Engineer: The target is the anti-anti-sigma regulatory factor from Oscillatoriales.

Target sequence: MTSSQAIRQPIVFQPQAGLDEATLSTIEQAVAQCDRGTLFAIDMSQVEMIDSPGLFTLVSALRTAREHGSRLAIYHLKSPVRVIFEITQLDRLFEIFDTQEAAIAAIAPELSSSNTNSDLAAA

Starting nanobody, numbered sequentially: EVQLVESGGGLVQPGGSLTLSCAASGFTFSFYDMAWYRQAPGKKRELVAFINSGGRTDYMDSVKGRFTISRDNAKNSVYLQMNSLRAEDTAVYYCAALPRNLGNISWGQGTLVTVSS

Co-folded model of the target and the binder:
């Protein structure tokens, strides 16, 4: 049994303020080090506003994950940031959820519940 | 006042190529990130390509490998080279200047690209 089966939870990044090139570099490194099919997520709960460098970071992170055969979810968008996603038309580009639980439920409908539930209880 | 003027649209056959240009004025062009968006008939505007002030680029999946965004800071211009065009690329293409406060995006008037046999 490989560690990829035991790791059904997304690998979560939680930026503390803005989304910048350092944040992008961190995501790119993590994606490069993980197996294909890994679920990644960005917890936006600490992000109050997004600017143009932040927009570039999100688009580049999504591309990097997809080129690596992985998926990227975003959740906990605050209202000002959600408005920016709508204005820039990014709400249709990303997989956006209200919570981590909603993201996992949508991303992993193909995952066996026996693998997920039993492994989570053992960890 | 920010002004963006797109040009280069037209009618082209599937598999063909077009180069769109966007001439910018009224701001310090080299400090701004730039993007191309498009709006197909009856659809919402969508991001196509992005280029930051440092020249790093990104693309939506459906155009990657076919479209190339570039900028010339000396000419205050951004370009979109579109190759291997498909019927689904038919849209009005808009240049966008992306300020730090993204609530204040500046848009051009658009240039029509029609891909038809």
């Amino acid at each position: 049994m490989t560690s990829s089966q035991a790791i059904r939870q997304p690998i979560v990044f939680q930026p503390q303020a803005g989304l910048d090139e350092a944040t992008l570099s961190t995501i790119e490194q993590a994606v490069a080090q993980c197996d294909r099919g890994t679920l990644f997520a960005i917890d936006m709960s600490q992000v109050e506003m997004i600017d143009s460098p932040g927009l570039f970071t999100l688009v580049s992170a999504l591309r990097t994950a997809r080129e690596h055969g992985s998926r990227l979810a975003i959740y906990h968008l605050k209202s000002p940031v959600r408005v920016i996603f709508e204005i820039t038309q990014l709400d249709r580009l990303f997989e956006i959820f209200d919570t981590q639980e909603a993201a996992i439920a949508a991303i992993a409908p193909e995952l066996s519940s026996s693998n997920t539930n039993s492994d989570l209880a053992a960890a | 006042e920010v002004q963006l003027v797109e040009s280069g649209g037209g009618l082209v056959q599937p598999g063909g190529s077009l180069t769109l240009s966007c001439a910018a004025s009224g701001f310090t062009f080299s400090f701004y990130d730039m993007a191309w968006y498009r709006q197909a008939p009856g659809k919402k505007r969508e991001l196509v390509a992005f280029i930051n002030s440092g020249g790093r680029t990104d693309y939506m999946d459906s155009v990657k490998g076919r479209f190339t965004i570039s900028r010339d800071n000396a000419k205050n211009s951004v370009y979109l080279q579109m190759n291997s065009l498909r019927a689904e690329d038919t849209a009005v293409y808009y240049c966008a200047a992306l300020p730090r406060n993204l609530g204040n995006i500046s848009w051009g008037q658009g240039t029509l690209v029609t891909v038809s046999s």

Analyst: All structures and binding effects here are computed, and would need experiments to confirm them.

Engineer: In the first trial, does the binder swap Asp33Leu tend to improve or spoil binding?

Analyst: It is predicted to improve it greatly, and this variant becomes the current lead. The starting design has no reliable placement on the target, whereas Leu33, in the CDR1 loop, rests against target Ser52 and Phe56. Leucine probably suits that aromatic surface better than a charge that is costly to bury.

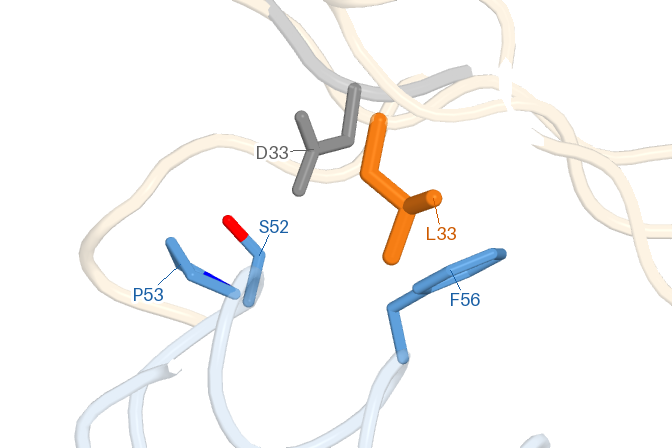
Asp33Leu, with the old side chain gray, the new one orange, and target Ser52, Pro53 and Phe56 blue. Here and below, any dashes link polar atoms that lie close in one sampled model; some don't hold up in repeat predictions, and the text doesn't count them.

Engineer: Evaluate Arg56Trp in CDR2: better binder, worse binder, or equivalent?

Analyst: A far worse binder, by prediction. Arg56 forms salt bridges with target Glu21 and Glu28 and lies against target Phe56. With tryptophan, no dependable complex emerges, suggesting that a large ring cannot replace the positive charge near those acids.

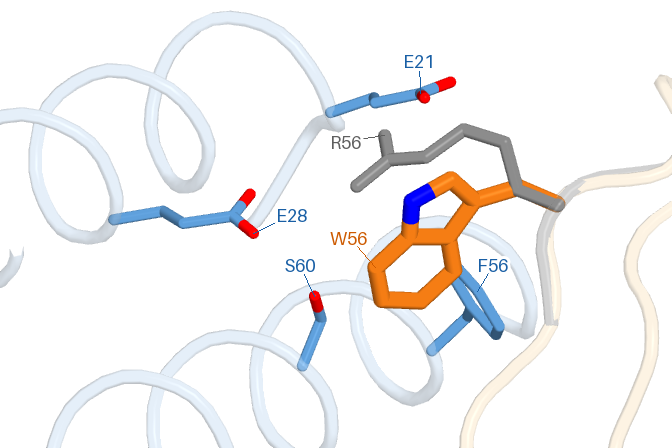
Arg56Trp overlaid on the earlier pose, with target Glu21, Glu28, Phe56 and Ser60.

Engineer: What's Arg100Asn, in CDR3, likely to do to binding?

Analyst: Likely diminish it sharply, the prediction says. Arg100 contacts target Asp51 and Pro53, pairs its charge with Asp51, and shares a backbone-to-backbone hydrogen bond with target Ser52. The variant has no settled placement, plausibly because short, neutral asparagine cannot supply the salt bridge.

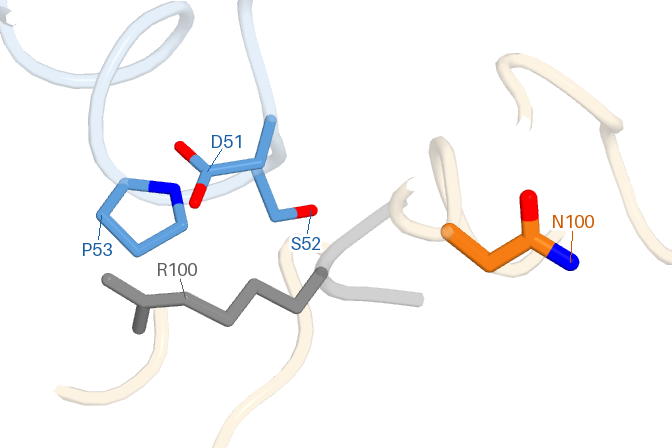
Arg100Asn beside target Asp51, Ser52 and Pro53.

Engineer: Does Asn52Ile in CDR2 tend to help or harm binding?

Analyst: It is predicted to harm it badly. Binder Asn52 sits against target Phe56, and with isoleucine the binding arrangement becomes uncertain. That contact doesn't explain the loss, but an aromatic neighbour evidently does not guarantee that a greasier residue will fit.

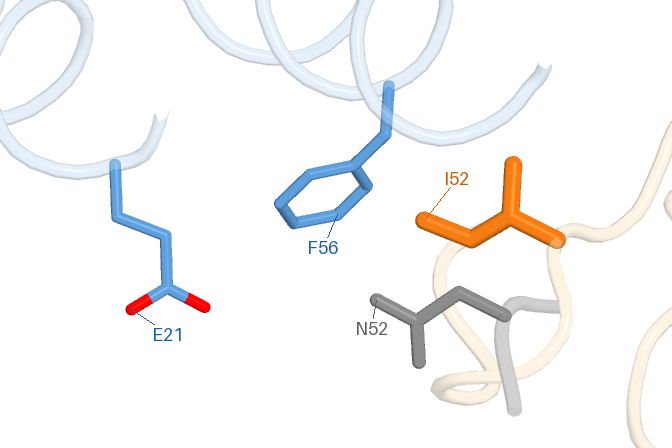
Asn52Ile beside target Glu21 and Phe56.

Engineer: Evaluate Pro99His in CDR3: better, worse, or equivalent?

Analyst: A worse binder, as modelled. The backbone of Pro99 hydrogen-bonds to target Ser52, while histidine only grazes that serine, and binder Arg100 loses its contact with target Pro53. Proline's rigid ring may hold the loop in a shape that serves its neighbour too.

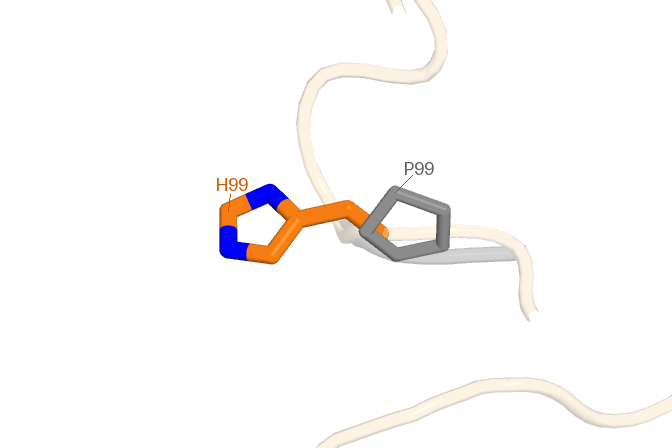
The Pro99His site, with no target residue near enough to be drawn.

Engineer: What's Leu98His likely to do?

Analyst: It is expected to diminish binding severely. Leu98, in CDR3, only brushes target Ser52, Leu55 and Thr88, yet the histidine variant cannot be placed with confidence. Such light contacts don't account for that, though leucine may support the loop's own structure.

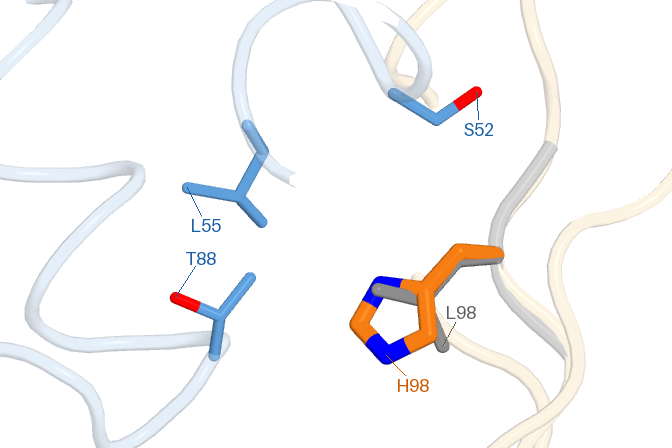
Leu98His overlaid on the earlier pose, with target Ser52, Leu55 and Thr88.

Engineer: Does Arg100Lys tend to improve or spoil binding?

Analyst: It seems to do neither in the prediction, so the current lead keeps arginine. Lysine gives up the contact with target Pro53 but retains the packing and salt bridge with Asp51 and the backbone bond to Ser52. A positive charge on a long side chain appears to be what matters.

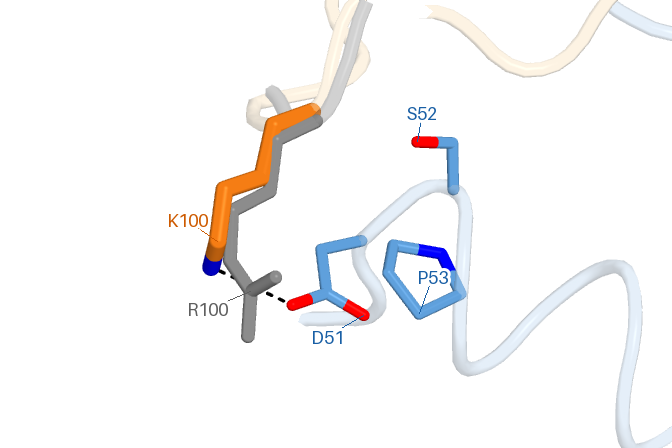
Arg100Lys beside target Asp51, Ser52 and Pro53.

Engineer: Is Leu102Phe in CDR3 a better, worse, or equivalent binder?

Analyst: A far worse one, as computed. Leu102 nestles among target Ile50, Asp51, Ser52, Leu55 and Ile84, while phenylalanine leaves no convincing complex. Both residues are hydrophobic, so the broad, rigid ring is probably a poor match for this hollow.

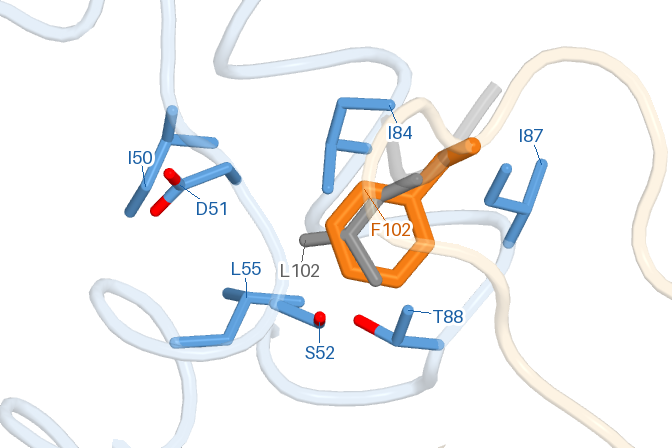
Leu102Phe among target Ile50, Asp51, Ser52, Leu55, Ile84, Ile87 and Thr88.

Engineer: What's Thr57Val in CDR2 likely to do to binding?

Analyst: Likely nothing, by prediction, and threonine stays. Both residues merely skim target Phe56. Valine has nearly the same branched shape with a methyl in place of the hydroxyl, suggesting that the hydroxyl contributes little.

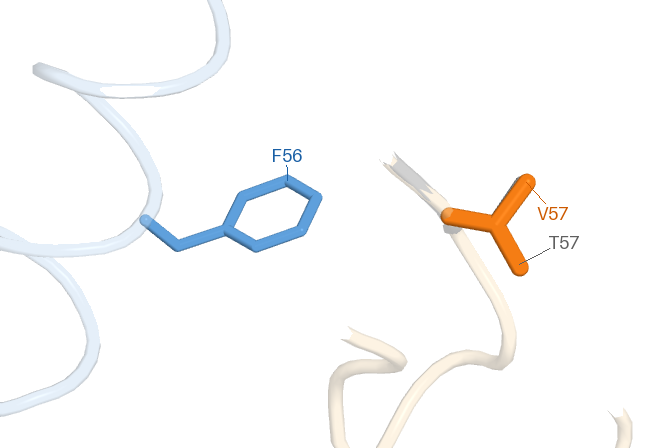
Thr57Val beside target Phe56.

Engineer: Does Arg100Thr tend to improve or spoil binding?

Analyst: It is predicted to spoil it badly. Arginine's hold on target Asp51, Ser52 and Pro53 gives way to an uncertain placement. Threonine, like asparagine, is short and neutral, which again points to a need for charge and reach.

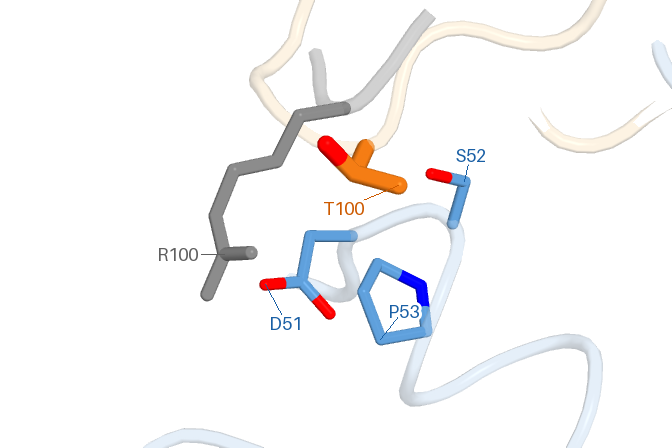
Arg100Thr overlaid on the earlier pose, with target Asp51, Ser52 and Pro53.

Engineer: Evaluate Asp58Asn in CDR2: better, worse, or equivalent?

Analyst: A better binder by prediction, so the current lead becomes Asp33Leu/Asp58Asn. Both aspartate and asparagine lie against target Phe56, Val59 and Ser60. In this trial, asparagine gives up aspartate's packing and salt bridge with target Arg63 and gains a hydrogen bond to Ser60. A neutral amide may be easier to bury on this partly hydrophobic helix, outweighing the lost charge pair.

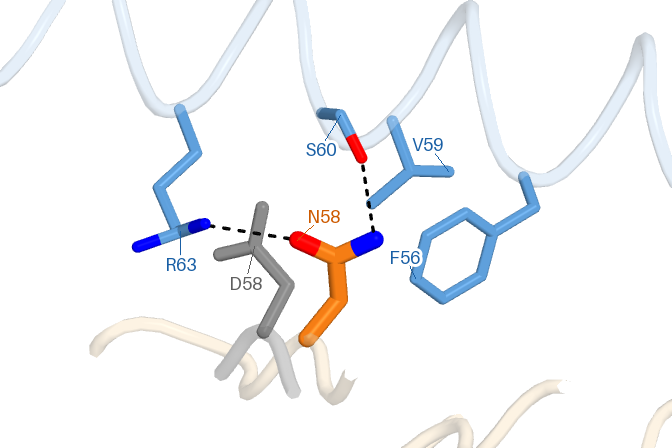
Asp58Asn beside target Phe56, Val59, Ser60 and Arg63.

Engineer: What's Ile105Met in CDR3 likely to do?

Analyst: Likely enhance binding, the prediction says, and the swap is carried forward. Both residues press against target Ile87 and Thr88, so the contacts don't explain the gain. Flexible, unbranched methionine may settle more comfortably on the same patch.

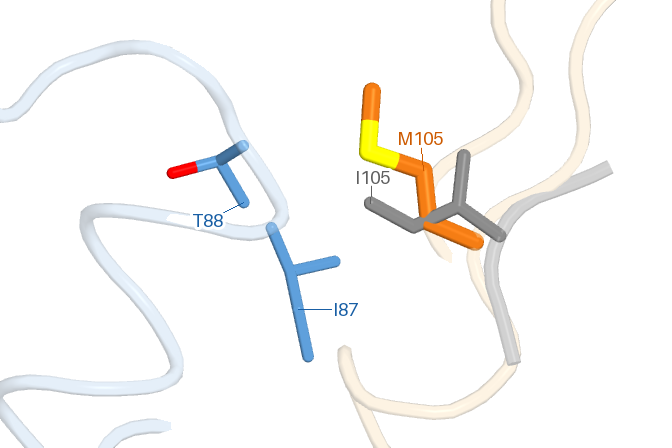
Ile105Met beside target Ile87 and Thr88.

Engineer: Does Leu33Gln tend to help or harm binding?

Analyst: It is predicted to harm it greatly. Leucine fits against target Ser52 and Phe56, while glutamine leaves the binder's position in doubt. Since neutral glutamine fares poorly as aspartate does, the position seems to need a nonpolar side chain.

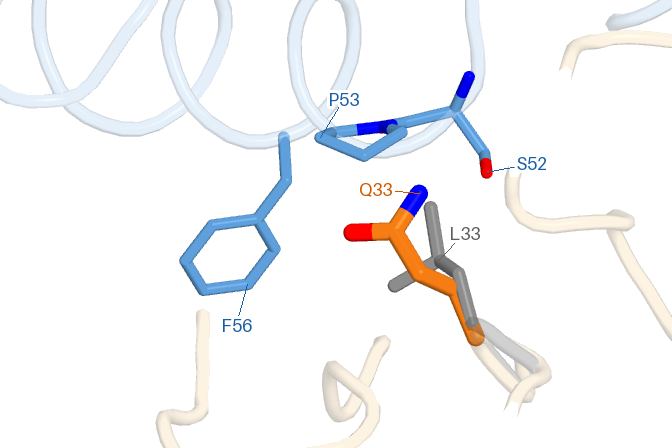
Leu33Gln overlaid on the earlier pose, with target Ser52, Pro53 and Phe56.

Engineer: Evaluate Thr57Asn: better, worse, or equivalent?

Analyst: A worse binder, as modelled. In the current lead, Thr57 lightly touches target Phe56 and Arg63. The variant gains a backbone hydrogen bond to Arg63, so the contacts don't explain the decline. The branched shape shared by threonine and valine may steady the backbone.

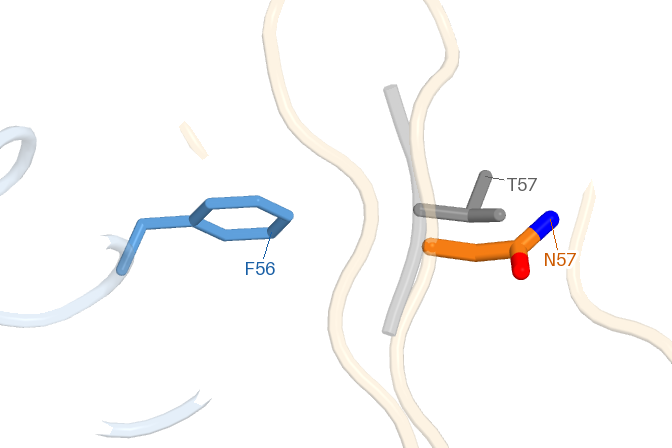
Thr57Asn beside target Phe56.

Engineer: What's Pro99Leu likely to do?

Analyst: It is expected to diminish binding sharply. The backbone hydrogen bond to target Ser52 fades to a glancing contact, and binder Arg100 loses its packing against target Asp51. As with histidine, the loop seems to shift without proline.

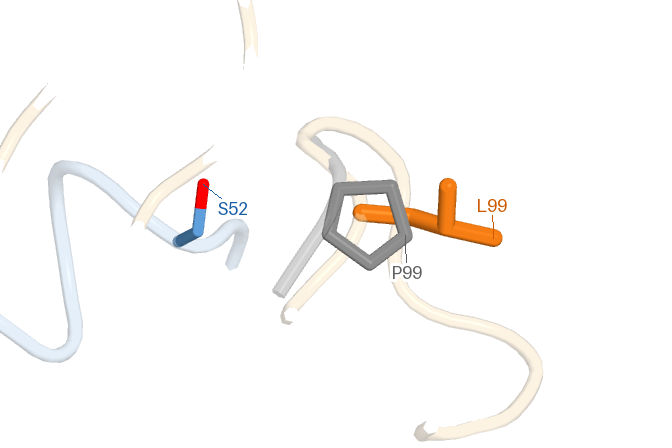
Pro99Leu beside target Ser52.

Engineer: Does Phe50Asn in CDR2 tend to improve or spoil binding?

Analyst: It is predicted to spoil it severely. Binder Phe50 spans target Leu55, Phe56, Val59 and Leu90, whereas asparagine scarcely reaches Val59. A small polar residue probably leaves this hydrophobic patch uncovered.

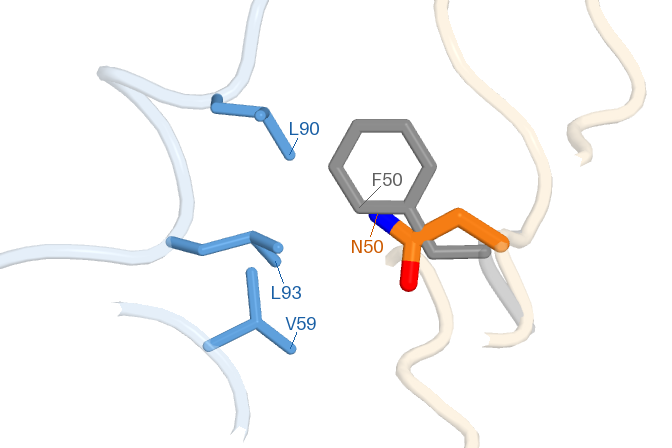
Phe50Asn, with the old binder overlaid on the new pose, beside target Val59, Leu90 and Leu93.

Engineer: Is Pro99Arg better, worse, or equivalent?

Analyst: A far worse binder, by prediction. Again the backbone bond to target Ser52 becomes a faint touch. Three chemically different replacements all lose it, suggesting that proline's constraint on the backbone is what counts.

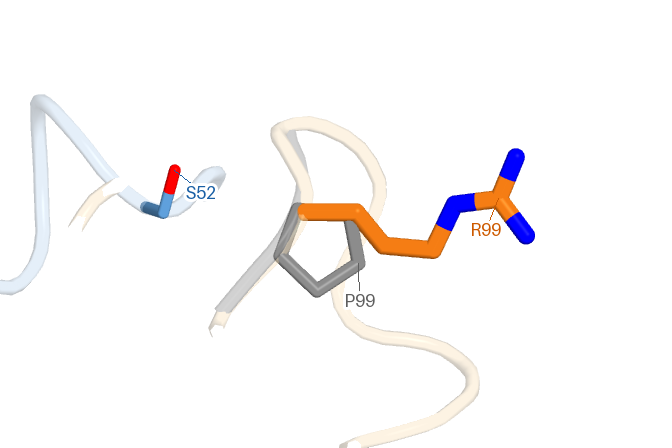
Pro99Arg beside target Ser52.

Engineer: What's Leu102Met likely to do to binding?

Analyst: Likely diminish it, as computed. Methionine keeps leucine's contacts with target Asp51, Ser52, Leu55 and Ile84 but loses Ile50 and Thr88. Leucine's forked tip seems to fill this hollow better than either a slender chain or a ring.

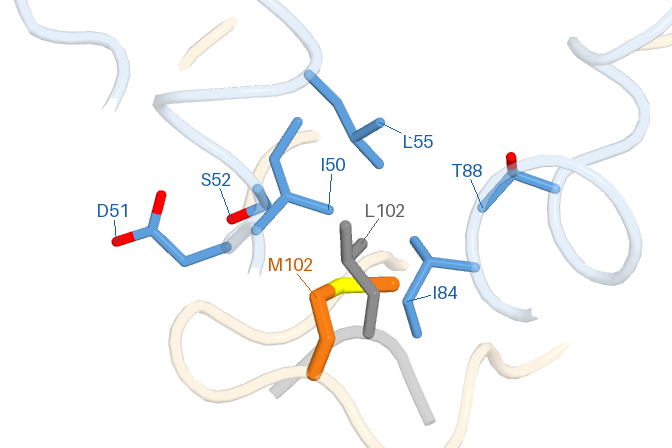
Leu102Met among target Ile50, Asp51, Ser52, Leu55, Ile84 and Thr88.

Engineer: Which design is best overall?

Analyst: Asp33Leu/Asp58Asn/Ile105Met, which has a confidently modelled interface and is predicted to bind far better than the start.

Its sequence: EVQLVESGGGLVQPGGSLTLSCAASGFTFSFYLMAWYRQAPGKKRELVAFINSGGRTNYMDSVKGRFTISRDNAKNSVYLQMNSLRAEDTAVYYCAALPRNLGNMSWGQGTLVTVSS

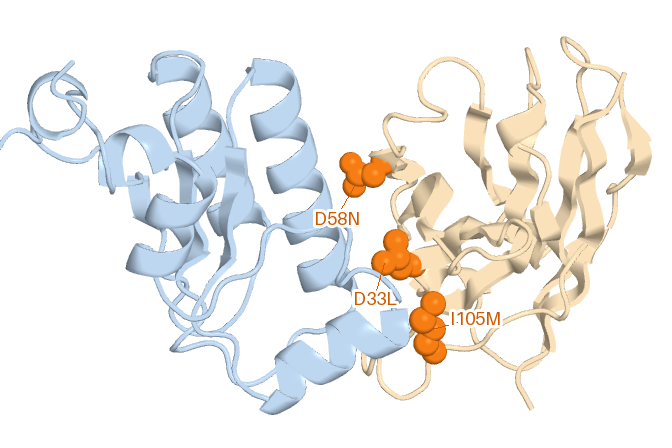
The final complex, with the target pale blue, the binder pale orange, and the side chains changed by Asp33Leu/Asp58Asn/Ile105Met as orange spheres.

Engineer: What does this target want from a binder?

Analyst: The predictions favor well-fitted nonpolar side chains: binder Leu33 and Phe50 around target Phe56, Leu102 among target Ile50, Leu55 and Ile84, and Met105 against target Ile87 and Thr88. They favor positive charges facing the target's acids, with binder Arg56 near Glu21 and arginine or lysine at 100 near Asp51. They also prefer asparagine at binder positions 52 and 58, the latter hydrogen-bonding to target Ser60 and Arg63 in the final model.

On the binder, they argue against polar residues at 33 or 50, losing the charge at 56 or 100, and changing the shape at 102. They also favor keeping Leu98, Pro99 and threonine or valine at 57, which may matter more for holding the loops than for touching the target.